A binder for this site on bacterial dihydrofolate reductase has to cover exposed hydrophobic side chains while satisfying the charged groups and bare backbone that lie among them. The surface is built from helices and loops, with leucine, phenylalanine and proline close to arginine, lysine and glutamate.

Target sequence: MRIAMIAAMANNRVIGSDNGMPWHLPADLRHFKTITSGKPVVMGRNTFESIGRPLPNRTNIVVTGNPGFEAEGVVIVSSLDAALKLAAEHTDEAEEVMVIGGGKVYDALLPQADVLYLTHIDLQVEGDTYFPDYHNQGQWQEVHHKACKADAKNPYDYTFVTLERKA

The starting design was a helical minibinder of 74 residues: ETFLQKVHKAFSRKELERVLRRFARKNGISLSLVDSFLNNPEVSEEMVKRFGKEDVEKLYYYLSRFFILNVGDP

The predicted pose of the binder on its target:
Amino acid sequence: MRIAMIAAMANNRVIGSDNGMPWHLPADLRHFKTITSGKPVVMGRNTFESIGRPLPNRTNIVVTGNPGFEAEGVVIVSSLDAALKLAAEHTDEAEEVMVIGGGKVYDALLPQADVLYLTHIDLQVEGDTYFPDYHNQGQWQEVHHKACKADAKNPYDYTFVTLERKA
Amino acid sequence: ETFLQKVHKAFSRKELERVLRRFARKNGISLSLVDSFLNNPEVSEEMVKRFGKEDVEKLYYYLSRFFILNVGDP
């Protein structure tokens, strides 16, 4: 099982603010859906609450230390280690578990990540949540790169990048 | 068919109330605007005049993201 992280970020690795994602980029959401469909997804409670319901066609694993948290259609675990063990039960050796956020979950799992699916949005915004400084935490090889221009529905330029950790 | 008509067909009213009210409370958006979205087949100029363009756009874009993630392109 490979551990993959997927995130969209503005300039300076901003992924969010107090009130959630500070952009609207439908093309990135379609990309997210394409990459994560059919794979187990691991997220923190705040990310799950922001999405609002379980993502369809995927095993949804929510990590929280809150024993009172309940949600239909997801598997709740109390640790990231438990989340990864459970995800391994739902993937074969060639498949990926998708880590979808938030910032604390990215920070904790980056050392174990094999693949990064990154969207770089050409947007300057202020935020309080950041994607970790992955350049300083391993050697990465770019295996995919697709630059896209803004259009009527997507108000910023954006680039999809896939990085694999070097052996 | 309008975007709100597609949303109302795809999700139950109870579920839409839950997710929209939670988003609205987190973002300081009037619950009366949420009710307008739930009760009308489209976003109107009256909504924009009453609640302001910024809040109407925030709620509309949240619903758009919610729809894409759970259903697909509207």

All structures and binding outcomes here were computed, and none was measured. Each variant was compared with the parent sequence, meaning the best design up to that point.

## Variant 1: S64Y

S64, in the binder's fifth helix, only grazed target H24. With tyrosine there, predicted binding was improved. The ring lay against both H24 and P26 of the target, probably covering surface that serine was too short to reach. Although binder R22 and L69 lost their packing with target E49 and L29, respectively, S64Y was carried forward.

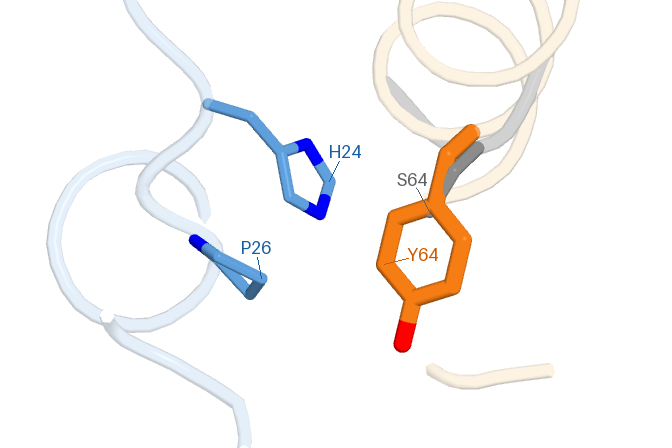
S64Y beside target H24 and P26, with the old side chain in gray, the new one in orange and target residues in blue. In every panel, a dashed line is a polar contact in that particular model; some don't hold up in repeat predictions, and the text doesn't count them.

## Variant 2: I68T and V71D

Binder I68, in helix 5, rested on target P26 and L29, while V71, in the following loop, hydrogen-bonded through its backbone to target K33. The double swap gave a better predicted binder, and both changes joined the parent sequence.

T68 stayed against L29 and now made the backbone bond to K33. D71 formed a salt bridge with K33, touched target P56 and hydrogen-bonded to target N57. Elsewhere, binder R22 gained a salt bridge to target E49, and binder D73 lost one to target R30. A carboxylate plausibly suited this polar edge, but neither swap was tested alone.

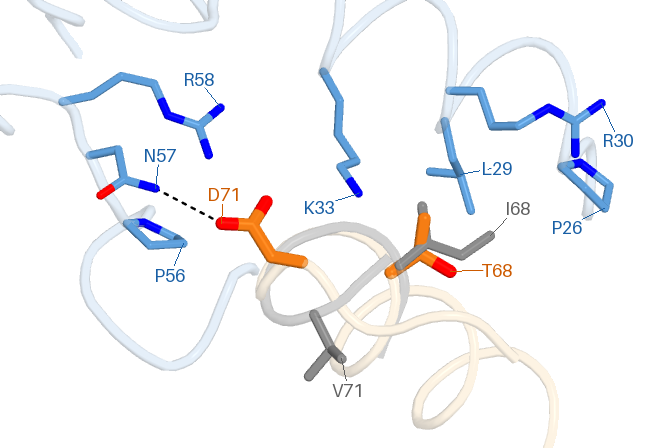
I68T and V71D with target P26, L29, K33, P56 and N57.

## Variant 3: E15K

E15, in binder helix 2, lay against target R53 and formed a salt bridge with it. The lysine variant was predicted to bind far worse and was dropped. No reliable bound arrangement emerged, most likely because an attraction to the arginine had become a repulsion.

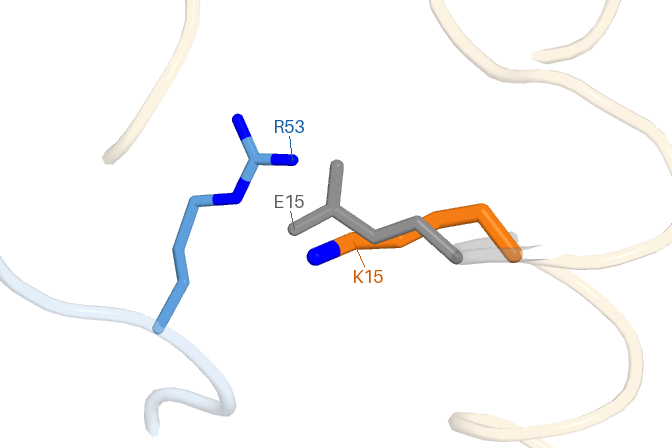
E15K next to target R53.

## Variant 4: N70F

N70, at the end of binder helix 5, contacted target R53. Phenylalanine reduced predicted binding, so the asparagine stayed. The ring touched more of the target, reaching I51 and the stretch from R53 to P56, but neighbouring binder D71 lost its contacts with target K33, P56 and N57. The extra bulk may have fitted only at the expense of other interactions.

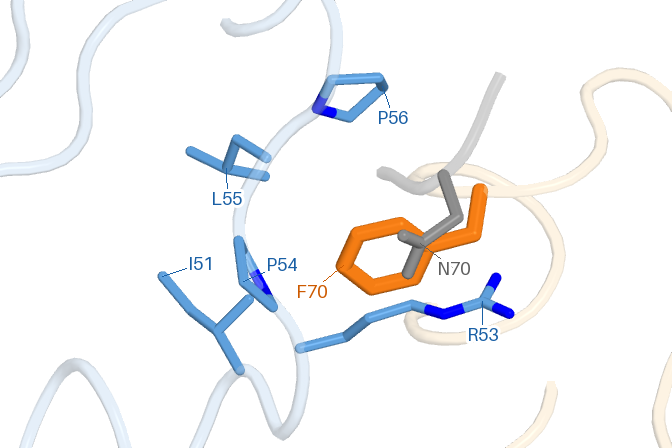
N70F with target I51 and R53 through P56.

## Variant 5: F11D

F11, in a binder loop, leaned on target R53. Swapping it for aspartate was expected to hurt badly, and the variant, which could not be placed with confidence, was rejected. An acid near an arginine can look attractive, but this position probably needed a broad, flat face for the arginine to lie against.

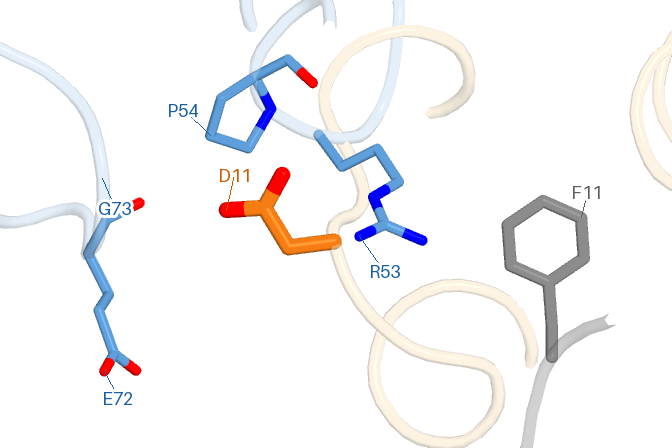
F11D laid onto the earlier design's pose, with target R53, P54, E72 and G73.

## Variant 6: R50K

Binder R50, in helix 4, had no persistent contact with the target. Predicted binding was essentially unchanged with lysine, and the swap was not kept. K50 likewise stayed out of the interface and preserved the charge, so there was presumably little to alter.

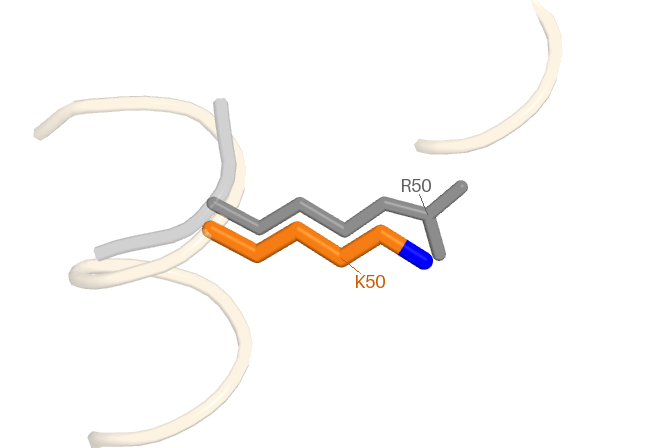
R50K, with no target residue near enough to draw.

## Variant 7: Y61F and N70F

In binder helix 5, Y61 sat against target H24 and N70 against target R53. Making both phenylalanine produced a poorer predicted binder, and neither swap was adopted. F61 still met H24, while F70 spread over the target loop and binder D71 again lost its partners. This resembled N70F alone, leaving the effect of the missing Y61 hydroxyl unresolved.

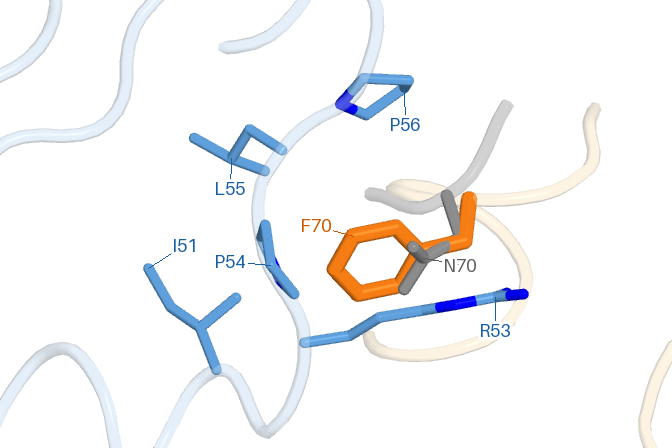
The N70F swap of variant 7, with target I51 and R53 through P56.

## Variant 8: S36A and N70F

Here the swap at binder N70, beside target R53, was paired with one at S36, a helix 3 residue outside the interface. Together they were predicted to destabilize the complex and were set aside. A36 found no partner, and F70 took up the same position as before. Binder D71 kept its salt bridge but let go of target P56 and N57, again suggesting crowding by the ring.

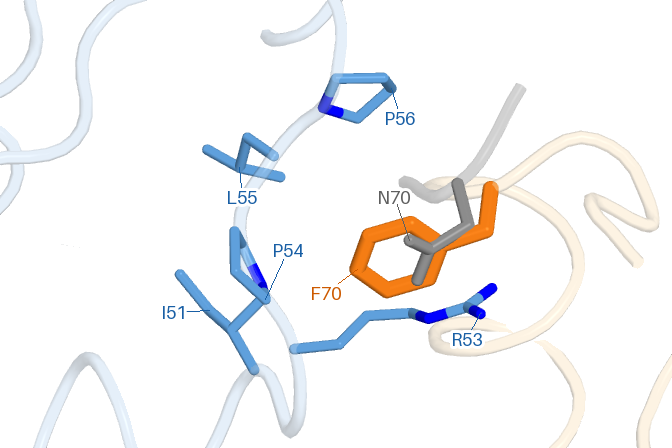
The N70F swap of variant 8, with target I51 and R53 through P56.

## Variant 9: T2S and N70F

Binder T2, in the N-terminal loop, made no lasting target contact, whereas N70 touched target R53. This pair of swaps was predicted to bind worse, and the parent sequence stood. S2 remained unengaged, and F70 covered the same patch.

This time binder D71 held its contacts. Instead, binder R22 parted from target E49, and binder N27 replaced K26 against target N19. Disruption of D71 therefore could not be the whole explanation for the F70 variants; the ring may have shifted the binder's seating, with the cost appearing in different places.

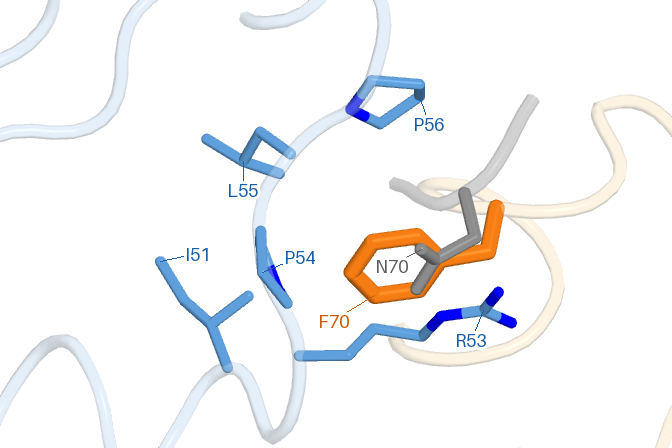
The N70F swap of variant 9, with target I51 and R53 through P56.

## Variant 10: Y62I

Y62, in binder helix 5, nestled against target M21 and hydrogen-bonded to the backbone of target S50. Predicted binding was reduced with isoleucine, which was not retained. I62 merely brushed target P22, and binder R65 lost both its contact with M21 and its hydrogen bond to S50, although binder K58 picked up M21. The shorter, branched side chain apparently lacked the reach and polar tip that this spot favored.

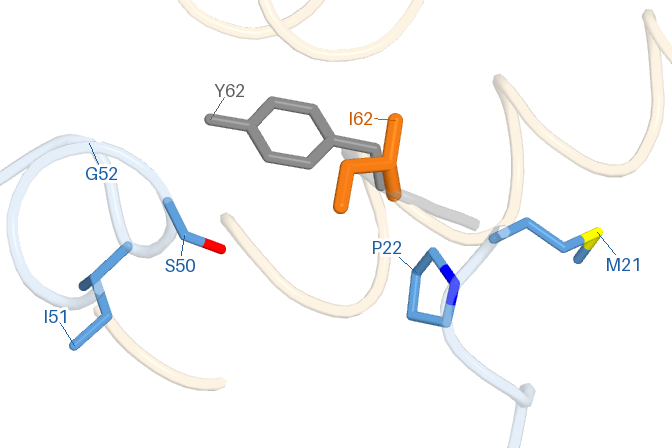
Y62I among target M21, P22, S50, I51 and G52.

## Variant 11: V43I

V43 occupied a binder loop with no steady hold on the target. Isoleucine left predicted binding about where it was, and the parent sequence kept valine. The added carbon created no contact, consistent with a position that contributed little to recognition.

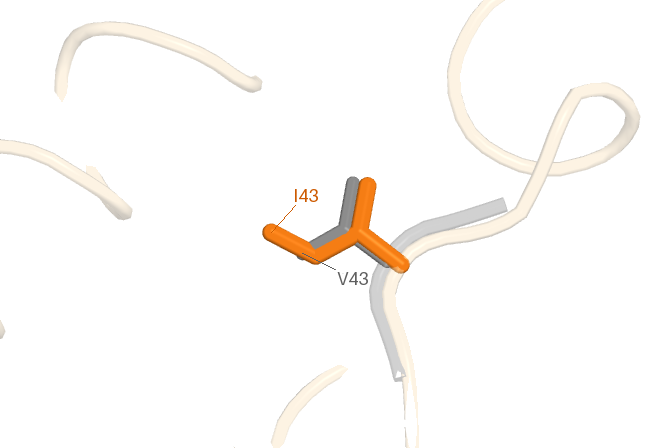
V43I, with no target residue within drawing distance.

## Variant 12: S44D and N70F

Binder S44 was another loop residue without a regular partner, and it was swapped along with N70, the neighbour of target R53. The combination was expected to hurt and went no further. D44 did not engage the target, while F70 settled on its usual patch. Binder D71 lost target K33 and P56, and binder K26 lost target N19. Since N70F was unfavorable alone, it was the likelier cause.

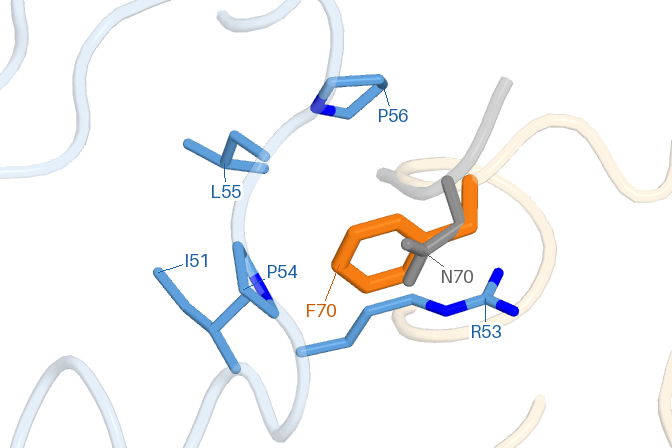
The N70F swap of variant 12, with target I51 and R53 through P56.

## Variant 13: Y61F and Y62F

These swaps removed the hydroxyls from binder Y61, which touched target H24, and Y62, which touched target M21 and bonded to the target's S50 backbone. The result was a poorer predicted binder, so both tyrosines stayed.

F61 kept its contact, but F62 only skimmed S50, and binder R65 again lost its hydrogen bond to that serine. Binder K26 and N27 also released target N19. Taken with Y62I, this pointed to the Y62 hydroxyl as an anchor, though a contribution from Y61F could not be excluded.

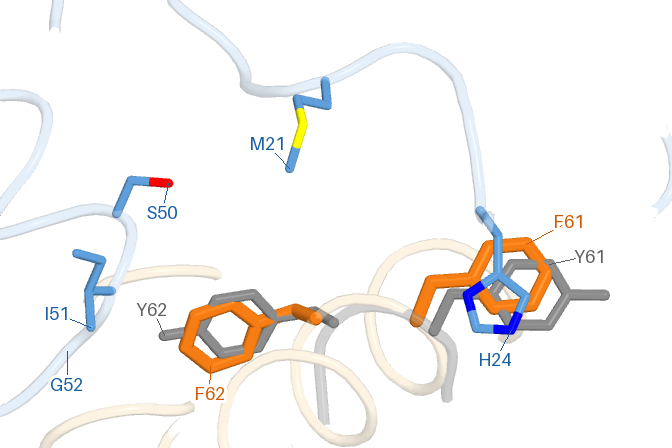
Y61F and Y62F with target M21, H24, S50, I51 and G52.

## Variant 14: N70S

Binder N70, still resting on target R53, was swapped for serine. Predicted binding was improved, and N70S entered the parent sequence. S70 made only glancing contact with target R53 and P56, and binder E15 stopped packing against R53 while keeping its salt bridge. The contacts did not explain the gain. Relief of crowding would fit the series, since serine fared better than asparagine and phenylalanine worse.

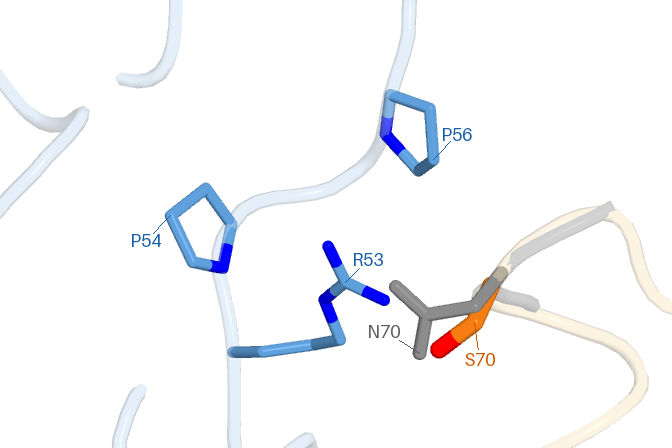
N70S near target R53, P54 and P56.

## Variant 15: F67Y

F67 belonged to binder helix 5 but had no consistent target contact. With tyrosine, predicted binding was sharply reduced, and the swap was discarded. There was no trustworthy pose from which to read a cause. One possibility is that F67 packed within the binder, where a buried hydroxyl could disturb the helix that faces the target.

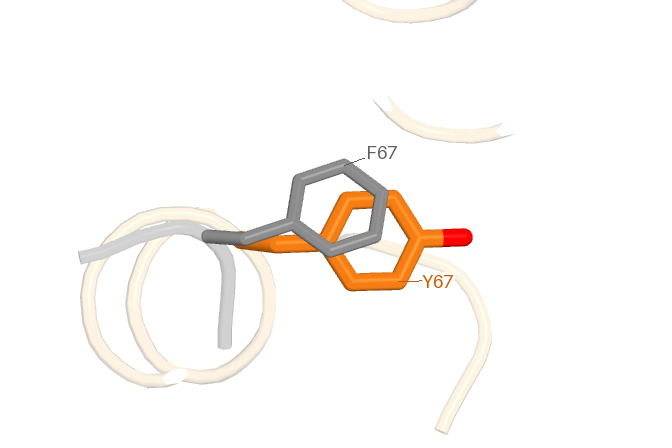
F67Y, with no target residue close enough to show.

## Variant 16: F66D

F66, also in binder helix 5, covered target G52 and R53. Aspartate was predicted to destabilize the complex greatly, yielded no dependable pose and was not kept. Glycine leaves the backbone open to a flat ring, and a short carboxylate probably gave up that packing while being costly to bury.

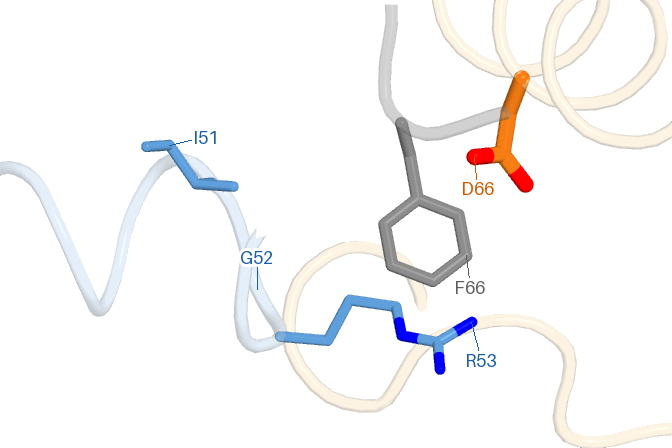
F66D laid onto the earlier design's pose, with target I51, G52 and R53.

## What this target wants from a binder

The best design was variant 14, which carried S64Y, I68T, N70S and V71D and was predicted to bind far better than the start, with a confidently modelled interface.

Final sequence: ETFLQKVHKAFSRKELERVLRRFARKNGISLSLVDSFLNNPEVSEEMVKRFGKEDVEKLYYYLYRFFTLSDGDP

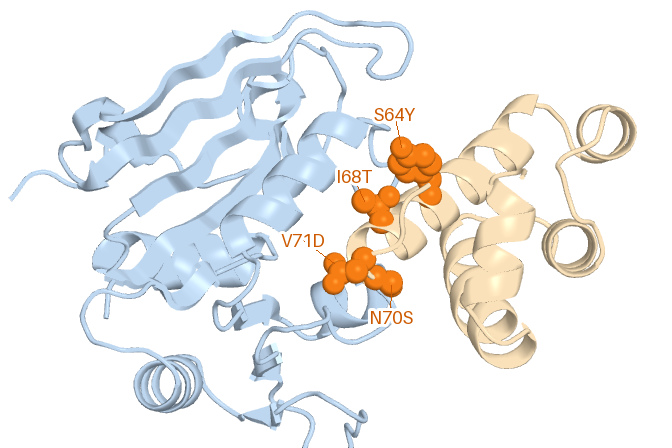
The final complex, with the target in pale blue, the binder in pale orange and side chains that differ from the start as orange spheres.

The predictions favor surrounding target G52 and R53 with aromatic rings at binder positions 11 and 66 and an acid at 15. In the model, helix 2 added support through residues that were never varied: R18 and V19 met target G52, and R22 paired with target E49.

Along binder helix 5, the predictions favor tyrosine at 62, bonding to target S50 alongside binder R65, and a large ring at 64 over target H24, P26 and L29. Binder Y61 also covered H24, and L69 supplied hydrophobic contact with target F32 and I51. Near the helix end, the preferred arrangement is a small residue at 70 together with the T68 and D71 pair, whose carboxylate reached target K33, N57 and R58 in the final complex.

The predictions argue against a positive charge at binder position 15, aspartate in place of the rings at 11 or 66, bulk at 70, loss of the tyrosine at 62 and a hydroxyl on F67. Conservative swaps outside the interface, as at 43 and 50, are expected to change little.